Client: The target is a J domain-containing protein from Myxococcota, possibly just one domain of it. My starting binder is a 72-residue minibinder.

Target sequence: MTDASDIDRIVEWDDVLDDSSYYEILGLLPIADGETIRVAFRQFALAFHPDMHQGLDQDVEPRLHRVFQRGAEAYRVLSSGDLRLRYDMGLEKGQLRLPQAEIPRHASIPAPARPLVELCKSAGAKACAKKATLLIDEGDLAGAKLEIERAIEFDGFATQELRERLDALEVALFAMGG

Starting binder: RRRRRRRRRRRRRRRRFRRRWYRFSDKRIKRGMRKLIDRIKAGDNPEEAEEKLEILLRYYKALQKRQRKWLQ

Predicted complex (target, then binder):
């Protein structure tokens, strides 16, 4: 479960979102290359992905979503050469966010914390998803990844949302393992 | 009265964290610039290091302008 220091961190980051560049949110320098940006987002996701925090108070849960959504927005913009160039030009003029109209709508916005179980169909897959959820709560992201992969084998498919959740775990694992 | 106290405490917490946040960003940029200067002195791909240093200097100037606005 999320402890009090994690809650303090979520609140503190939410308080500075509107005063932060995308680079500051992800802990990057503006000279970062694509690999550095990917690693930074994986570390960010470890700290703030909704799957890493369960049982949050009603006052905290919206803050977590705002923090994670802003980091995901930052990653999407900074990982695209065209969007990053436009962002950097605006940043020199004091614009801390790329206007939403310039960001492609079809790119994934981090979903609200839907339980992994709800993304699975068969009883076997749901059992694996429950195990993955527990492993995420314990910080065992490698184990959680394996259980999600097993859930996909039970169902024989994965929804796009489940694929995105698996991708986020892989990003967090890369950041943790270097 | 309780709303006013909660607002004041939250505002003080925000201001304190915001100052730590900007100081952290400032230190990171200066450290990055120092590393690039060291690369230039060592001849370690100095043309690339000079390009990156110029980017950091522009970013640092923008950060200082933003900090003056928010710390006053």
């Amino acid at each position: 479960m999320t402890d009090a220091s994690d809650i303090d961190r979520i609140v503190e980051w939410d308080d500075v979102l509107d005063d932060s560049s995308y680079y500051e949110i992800l802990g990057l320098l503006p000279i970062a290359d694509g690999e550095t940006i990917r690693v930074a987002f994986r570390q960010f996701a470890l700290a703030f992905h909704p799957d890493m925090h369960q049982g949050l108070d009603q006052d905290v849960e919206p803050r977590l979503h705002r923090v994670f959504q802003r980091g995901a927005e930052a990653y999407r913009v900074l990982s695209s050469g065209d969007l990053r160039l436009r962002y950097d030009m605006g940043l020199e003029k004091g614009q801390l966010r790329l206007p939403q109209a310039e960001i492609p709508r079809h790119a994934s916005i981090p979903a609200p914390a839907r339980p992994l179980v709800e993304l699975c169909k068969s009883a076997g897959a749901k059992a694996c998803a429950k195990k993955a959820t527990l492993l995420i709560d314990e910080g065992d992201l490698a184990g959680a990844k394996l259980e999600i992969e097993r859930a996909i084998e039970f169902d024989g498919f994965a929804t796009q949302e489940l694929r995105e959740r698996l991708d986020a775990l892989e990003v967090a694992l890369f950041a943790m393992g270097g | 009265r309780r709303r006013r106290r909660r607002r004041r405490r939250r505002r003080r917490r925000r201001r304190r964290f915001r100052r730590r946040w900007y100081r952290f960003s400032d230190k990171r940029i200066k450290r990055g610039m120092r590393k690039l200067i060291d690369r230039i002195k060592a001849g370690d791909n100095p043309e690339e290091a000079e390009e990156k240093l110029e980017i950091l200097l522009r970013y640092y100037k923008a950060l200082q302008k933003r900090q003056r606005k928010w710390l006053q």

Where is the site?

Consultant: The binder's two helices lie across a target surface running from Glu12 to Ile31, plus Leu91, Glu92 and Leu96. All structures and binding effects here are predictions, not measurements. Each variant is compared with the reference, the best design so far.

Client: Binder Arg18 forms a salt bridge with target Asp19, while Ile29 grazes target Leu29. Is R18K/I29N bad news for binding?

Consultant: Neither good nor bad, by prediction, so the reference stays. Lys18 keeps the bridge and touches target Val16, and Asn29 still grazes Leu29. Retaining the charge probably makes the swap mild.

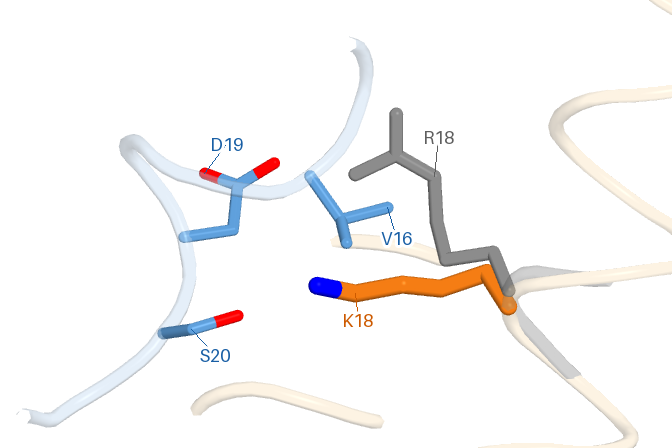
R18K beside target Val16, Asp19 and Ser20, with the old side chain gray, the new one orange and target residues blue. Each close-up shows one of several predicted models, with close polar atoms joined by dashes; a bond that most other predictions lack is treated as absent in the text.

Client: Binder Leu56 rests on target Pro30 and Ile31. Tyr59 hydrogen-bonds to target Ser21 and packs against Tyr23, Pro30 and Leu91, while Arg66 pairs with target Glu24 and touches Leu96. Is L56Y/Y59M/R66V deleterious?

Consultant: Yes, severely in the prediction, which finds no reliable binding arrangement. Losing the hydroxyl and the salt bridge could both matter, but the three changes cannot be separated.

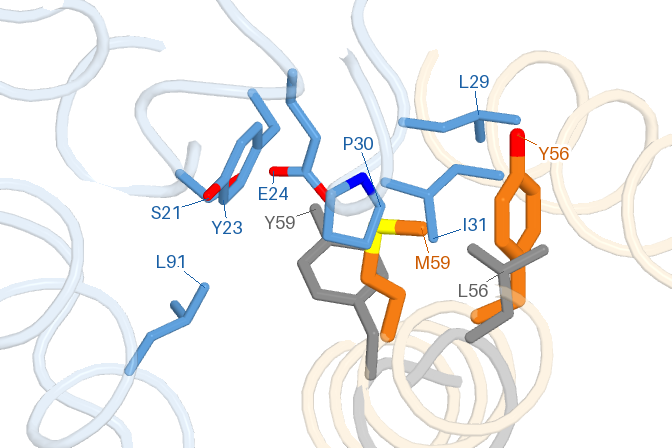
Y59M and L56Y near target Ser21, Tyr23, Pro30, Ile31 and Leu91.

Client: Binder Ile29 only brushes target Leu29. How does I29K affect the thermodynamic favourability of binding?

Consultant: It is predicted to fall sharply, with no dependable placement of the binder. So faint a contact doesn't explain that. Asparagine was tolerated here, so lysine's charge or length may be responsible.

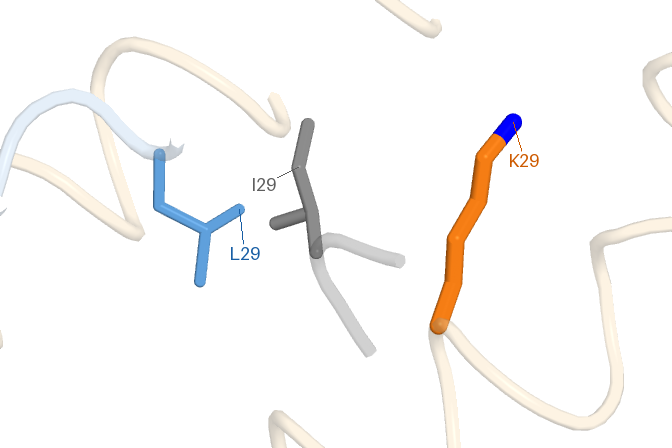
I29K beside target Leu29.

Client: Binder Phe17 lies against target Glu12, Trp13 and Val16, Leu56 against Pro30 and Ile31, and Trp70 against Asp19. Verdict on F17V/L56Q/W70F?

Consultant: Highly detrimental as modelled, and no convincing complex emerges. Shrinking two aromatics and making a leucine polar plausibly strips away packing, though no single change can be blamed.

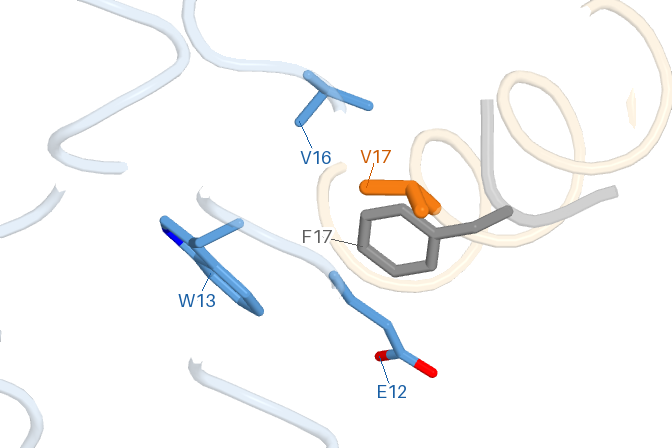
F17V near target Glu12, Trp13 and Val16.

Client: Binder Arg10 has no lasting target contact. Is R10K tolerated without loss of affinity?

Consultant: Yes, predicted affinity is about unchanged, and the reference stands. Lys10 just brushes target Asp15, suggesting a peripheral position where either positive residue serves.

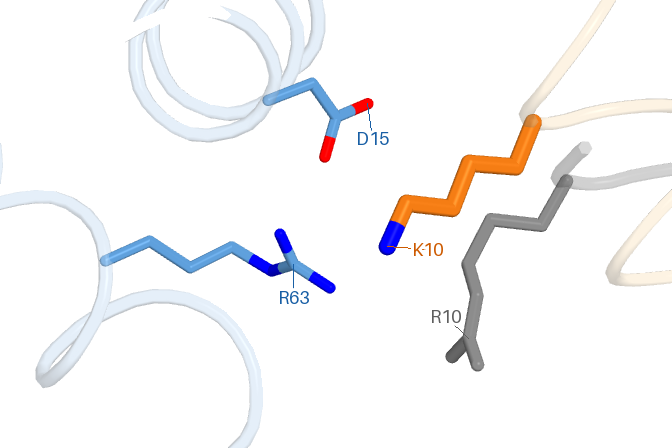
R10K with target Asp15 and Arg63.

Client: Binder Arg14 touches target Asp15, Tyr22 grazes Asp19, and Lys52 leans on Ile31. Is R14F/Y22F/K52V a help, a hindrance, or neither?

Consultant: A major predicted hindrance, leaving the binder's placement uncertain. Removing a positive charge beside an aspartate is one possible cause, but the other changes may contribute.

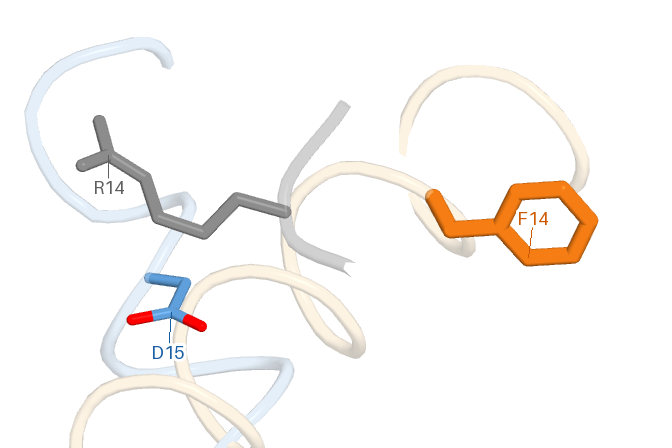
R14F beside target Asp15.

Client: Binder Ala62 makes no consistent contact with the target. Is A62L bad news for binding?

Consultant: No, the prediction is very good news, and this becomes the reference. Leu62 packs against target Glu92, and binder Arg18 gains a hydrogen bond to the backbone of target Asp15. The longer nonpolar side chain probably fills space that alanine leaves empty.

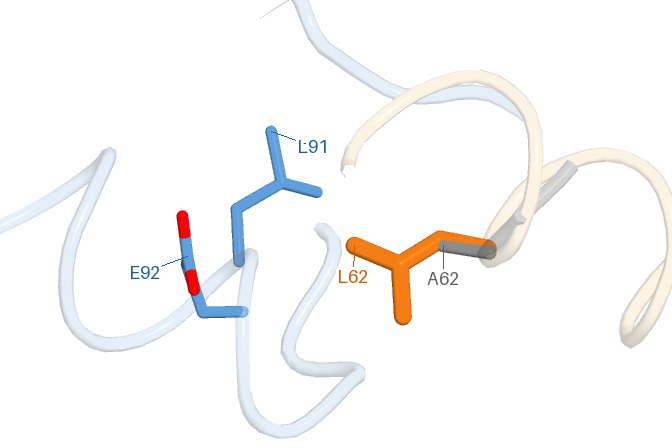
A62L near target Leu91 and Glu92.

Client: Binder Arg14 sits against target Asp15, and Arg28 against Gly27 and Leu29. Is R14M/R28M deleterious?

Consultant: Yes, computed binding is weaker. Met14 touches target Val11, Glu12 and Asp15, while Met28 only skims Gly27, Leu29 and Val171. Lost charge beside the acidic residues may outweigh the added packing, though neither change is isolated.

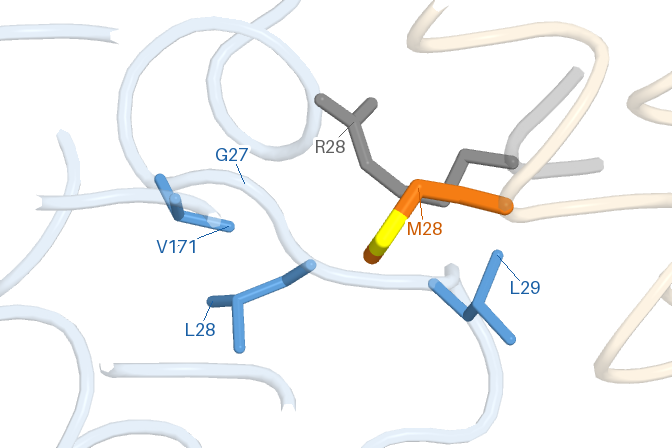
R28M near target Gly27, Leu28, Leu29 and Val171.

Client: Binder Arg13 grazes target Asp8, and Leu56 now nestles against Leu29, Pro30 and Ile31. What does R13H/L56G do to the favourability of binding?

Consultant: It drops steeply in the model, with no trustworthy complex. Glycine removes the side chain covering that hydrophobic loop and may loosen the binder's helix, although His13 could share the blame.

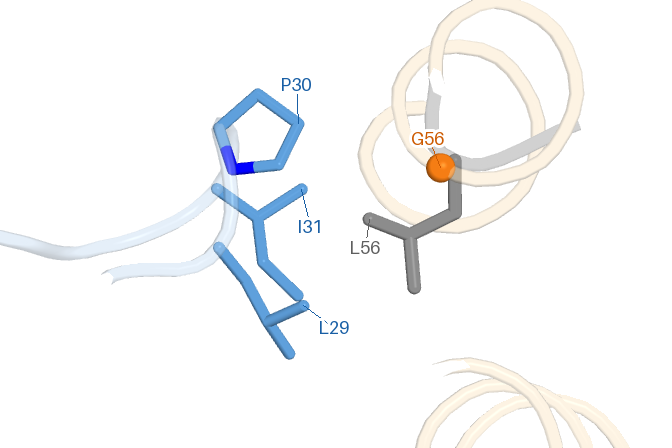
L56G near target Leu29, Pro30 and Ile31.

Client: Binder Leu62 contacts target Glu92. Arg66 bonds to the backbone of target Asp19, pairs with Glu24 and touches Leu96. Verdict on L62I/R66K?

Consultant: Neutral by prediction, so it isn't kept. Ile62 reaches target Leu91 as well as Glu92, and Lys66 preserves arginine's contacts. Apparently the type of side chain matters more here than its exact shape.

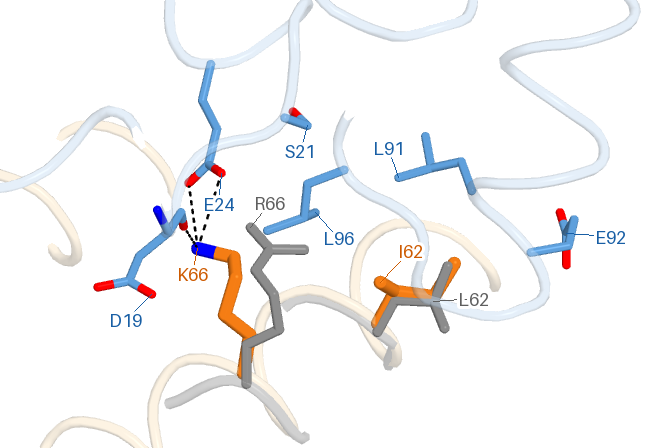
R66K and L62I with target Asp19, Glu24, Leu91, Glu92 and Leu96.

Client: Binder Arg18 bonds to target Asp15's backbone and pairs with Asp19. Trp21 covers target Trp13, Val16, Glu24, Ile25 and Phe174 and hydrogen-bonds to Ser20, while Glu51 has no regular partner. Is R18M/W21V/E51R tolerated?

Consultant: Yes, and predicted affinity even improves, making this the reference. Met18 packs on target Val16 and Asp19, Val21 touches Trp13 and Glu24, and Arg51 stays unpartnered. Binder Arg13 gains a salt bridge to target Asp15 and a contact with Val11, but also approaches the like-charged Arg63, and binder Arg28 loses its packing. A smaller residue at 21 may let the helix settle differently, but credit belongs to the set.

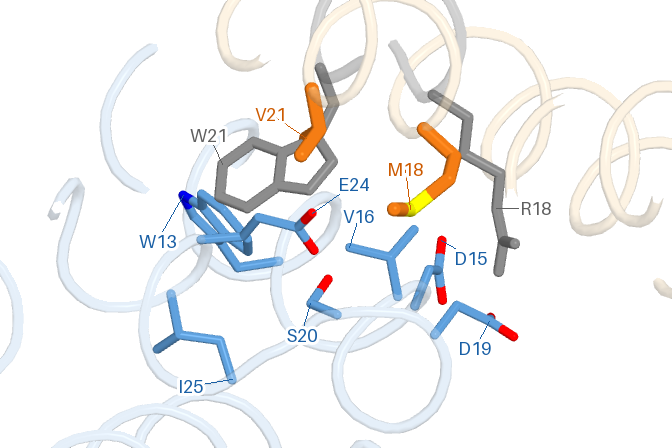
W21V and R18M near target Trp13, Val16, Asp19, Ser20 and Glu24.

Client: Binder Phe17 packs against target Glu12, Trp13 and Val16, while Ser25 skims Glu24 and Gly32 skims Leu29. Does F17Y/S25V/G32N help, hinder, or neither?

Consultant: It is expected to hinder greatly. Tyr17 keeps its packing and hydrogen-bonds to target Trp13, Val25 still skims Glu24, and Asn32 presses on Leu29. However, binder Arg13, Val21 and Tyr59 lose their packing on target Val11, Trp13 and Tyr23, respectively. The added bulk may disturb the fit of both helices.

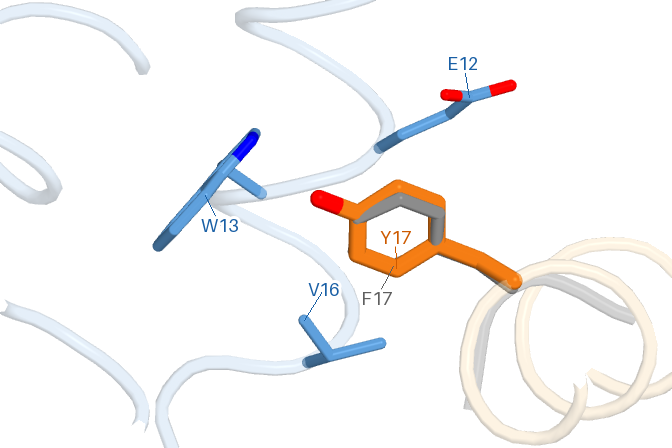
F17Y near target Glu12, Trp13 and Val16.

Client: Binder Tyr22 lightly touches target Asp19, and Arg28 hydrogen-bonds to the backbone of target Gly27. Is Y22F/R28M bad news?

Consultant: No, it is predicted good news, and the reference takes both changes. Phe22 has no stable contact, Met28 packs against target Leu29, and binder Leu62 moves from target Glu92 to Leu91. Those hydrophobic pairings may explain the gain. Each change appeared in an earlier losing variant, so its company or the surrounding design seems to matter.

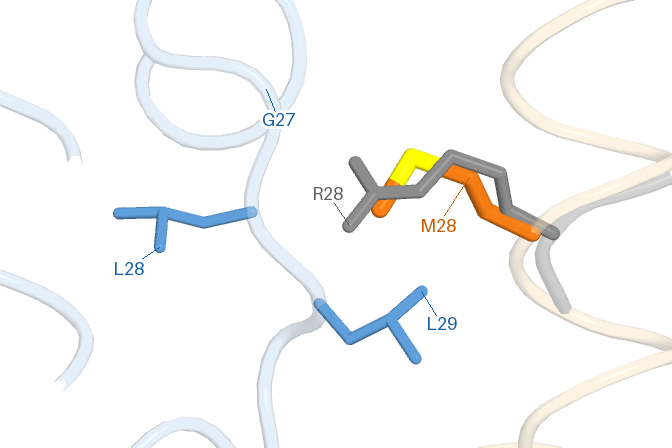
R28M beside target Gly27, Leu28 and Leu29.

Client: Binder Ser25 brushes target Glu24, Leu36 brushes Ile31, and Glu50 has no steady partner. Is S25T/L36A/E50Q deleterious?

Consultant: Yes, strongly so in the model, which cannot place the binder with confidence. These slight contacts don't account for it. Alanine at 36 might weaken packing between the binder's helices, or branching at 25, shared with the earlier valine, might fit poorly.

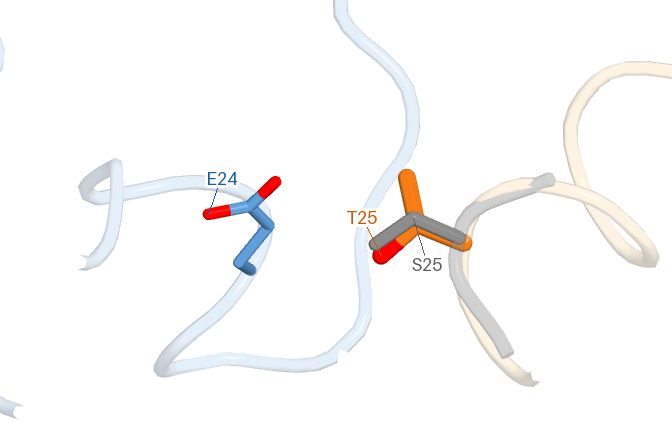
S25T beside target Glu24.

Client: Binder Leu63 makes only glancing contact with target Glu24. How is the favourability of binding affected by L63E?

Consultant: It goes far down, as computed. Glu63 holds no contact and the binder shifts. Binder Ile55 leaves target Pro30, and Tyr59 loses target Ser21 and Leu91. A negative charge near Glu24 may be repelled, or the leucine may support the binder's own fold.

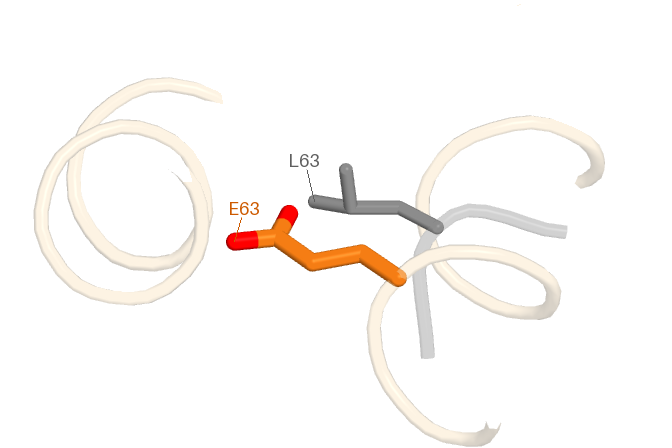
L63E, with no target residue close enough to be drawn.

Client: Binder Arg14 now packs on target Asp15, bonds to its backbone and forms a salt bridge with Asp19. Lys52 touches target Ile31. Verdict on R14M/K52N?

Consultant: Very detrimental by prediction, with no credible arrangement of the pair. Methionine cannot make arginine's polar bonds, and asparagine may be too short for Ile31. Every variant replacing either residue has fared worse, but neither has changed alone.

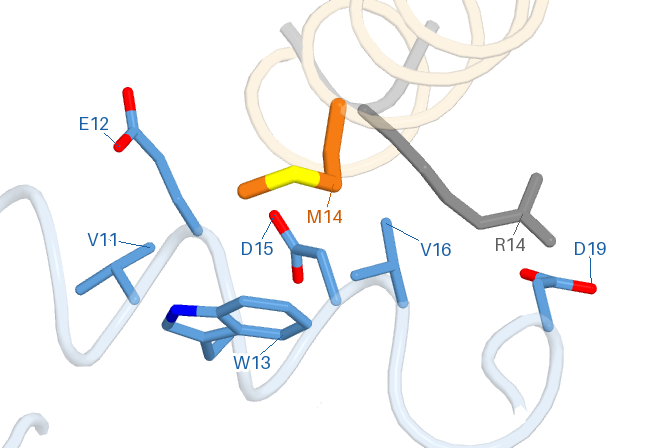
R14M near target Val11, Glu12, Asp15 and Asp19.

Client: Binder Leu56 lies on target Leu29, Pro30 and Ile31. Is L56N tolerated without loss of affinity?

Consultant: No, much of the predicted affinity is lost, and no reliable complex forms. This single change points to leucine itself, since a polar amide is a poor match for that greasy loop. It fits the losses in variants carrying tyrosine, glutamine or glycine here.

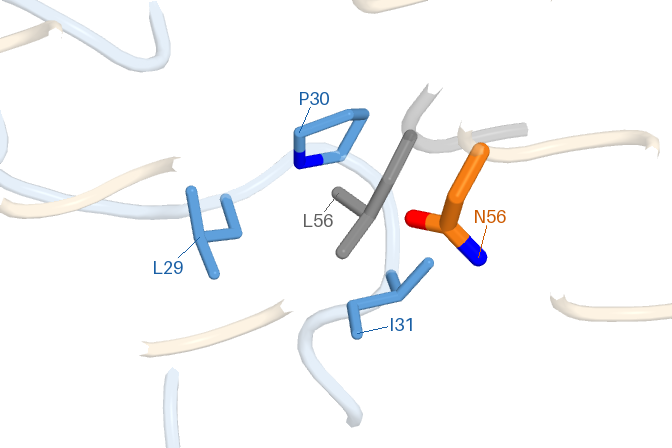
L56N near target Leu29, Pro30 and Ile31.

Client: Binder Arg10 now grazes target Asp15. Would R10K be a help, a hindrance, or neither?

Consultant: Neither, really, in the prediction, so the reference holds. Lys10 packs against Asp15, and binder Arg20, Val21 and Phe24 pick up contacts around target Val171 and Phe174. Extra contacts evidently need not improve a design.

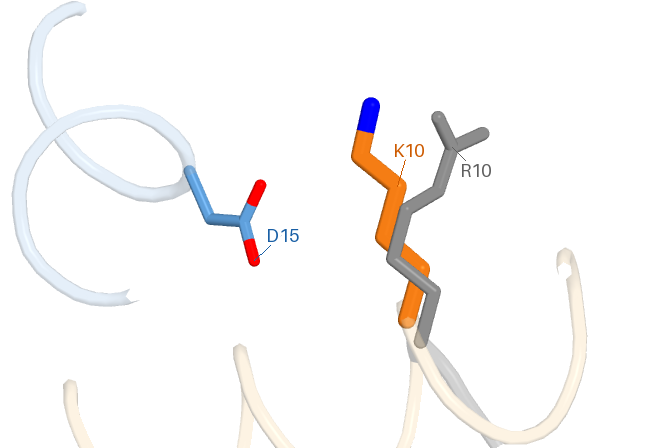
R10K beside target Asp15.

Client: Which design comes out best overall?

Consultant: The one carrying R18M/W21V/Y22F/R28M/E51R/A62L. Its modelled interface is confident, and it is predicted to bind far better than the starting design.

Final binder: RRRRRRRRRRRRRRRRFMRRVFRFSDKMIKRGMRKLIDRIKAGDNPEEAERKLEILLRYYKLLQKRQRKWLQ

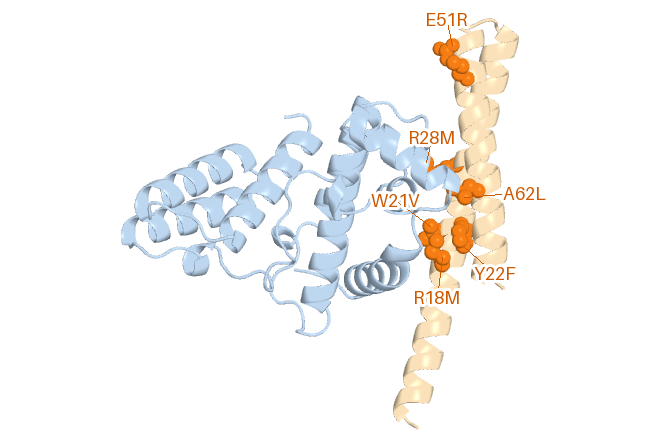
The whole final complex, with the target pale blue, the binder pale orange and side chains that differ from the start as orange spheres.

Client: So what does this target want from a binder?

Consultant: The predictions favor hydrophobic packing flanked by positive charges. The clearest evidence is for binder Leu56 on target Leu29, Pro30 and Ile31, and for leucine, or probably isoleucine, at 62 beside target Leu91 and Glu92. Binder Phe17 on target Trp13 and Val16, and Tyr59 by target Ser21 and Tyr23, also look central, though neither was changed alone. Methionines at 18 and 28 and valine at 21 suit the nonpolar contacts, on the evidence of combined changes.

For the acidic surface, the models favor keeping binder Arg13 and Arg14 near target Asp15 and Asp19, Arg58 near Glu92, and arginine or lysine at 66 near Glu24. They argue against asparagine or other poorly fitting residues at 56, glutamate at 63 and lysine at 29, and suggest caution at 25 and 52. Even a position that hardly meets the target can decide a predicted outcome.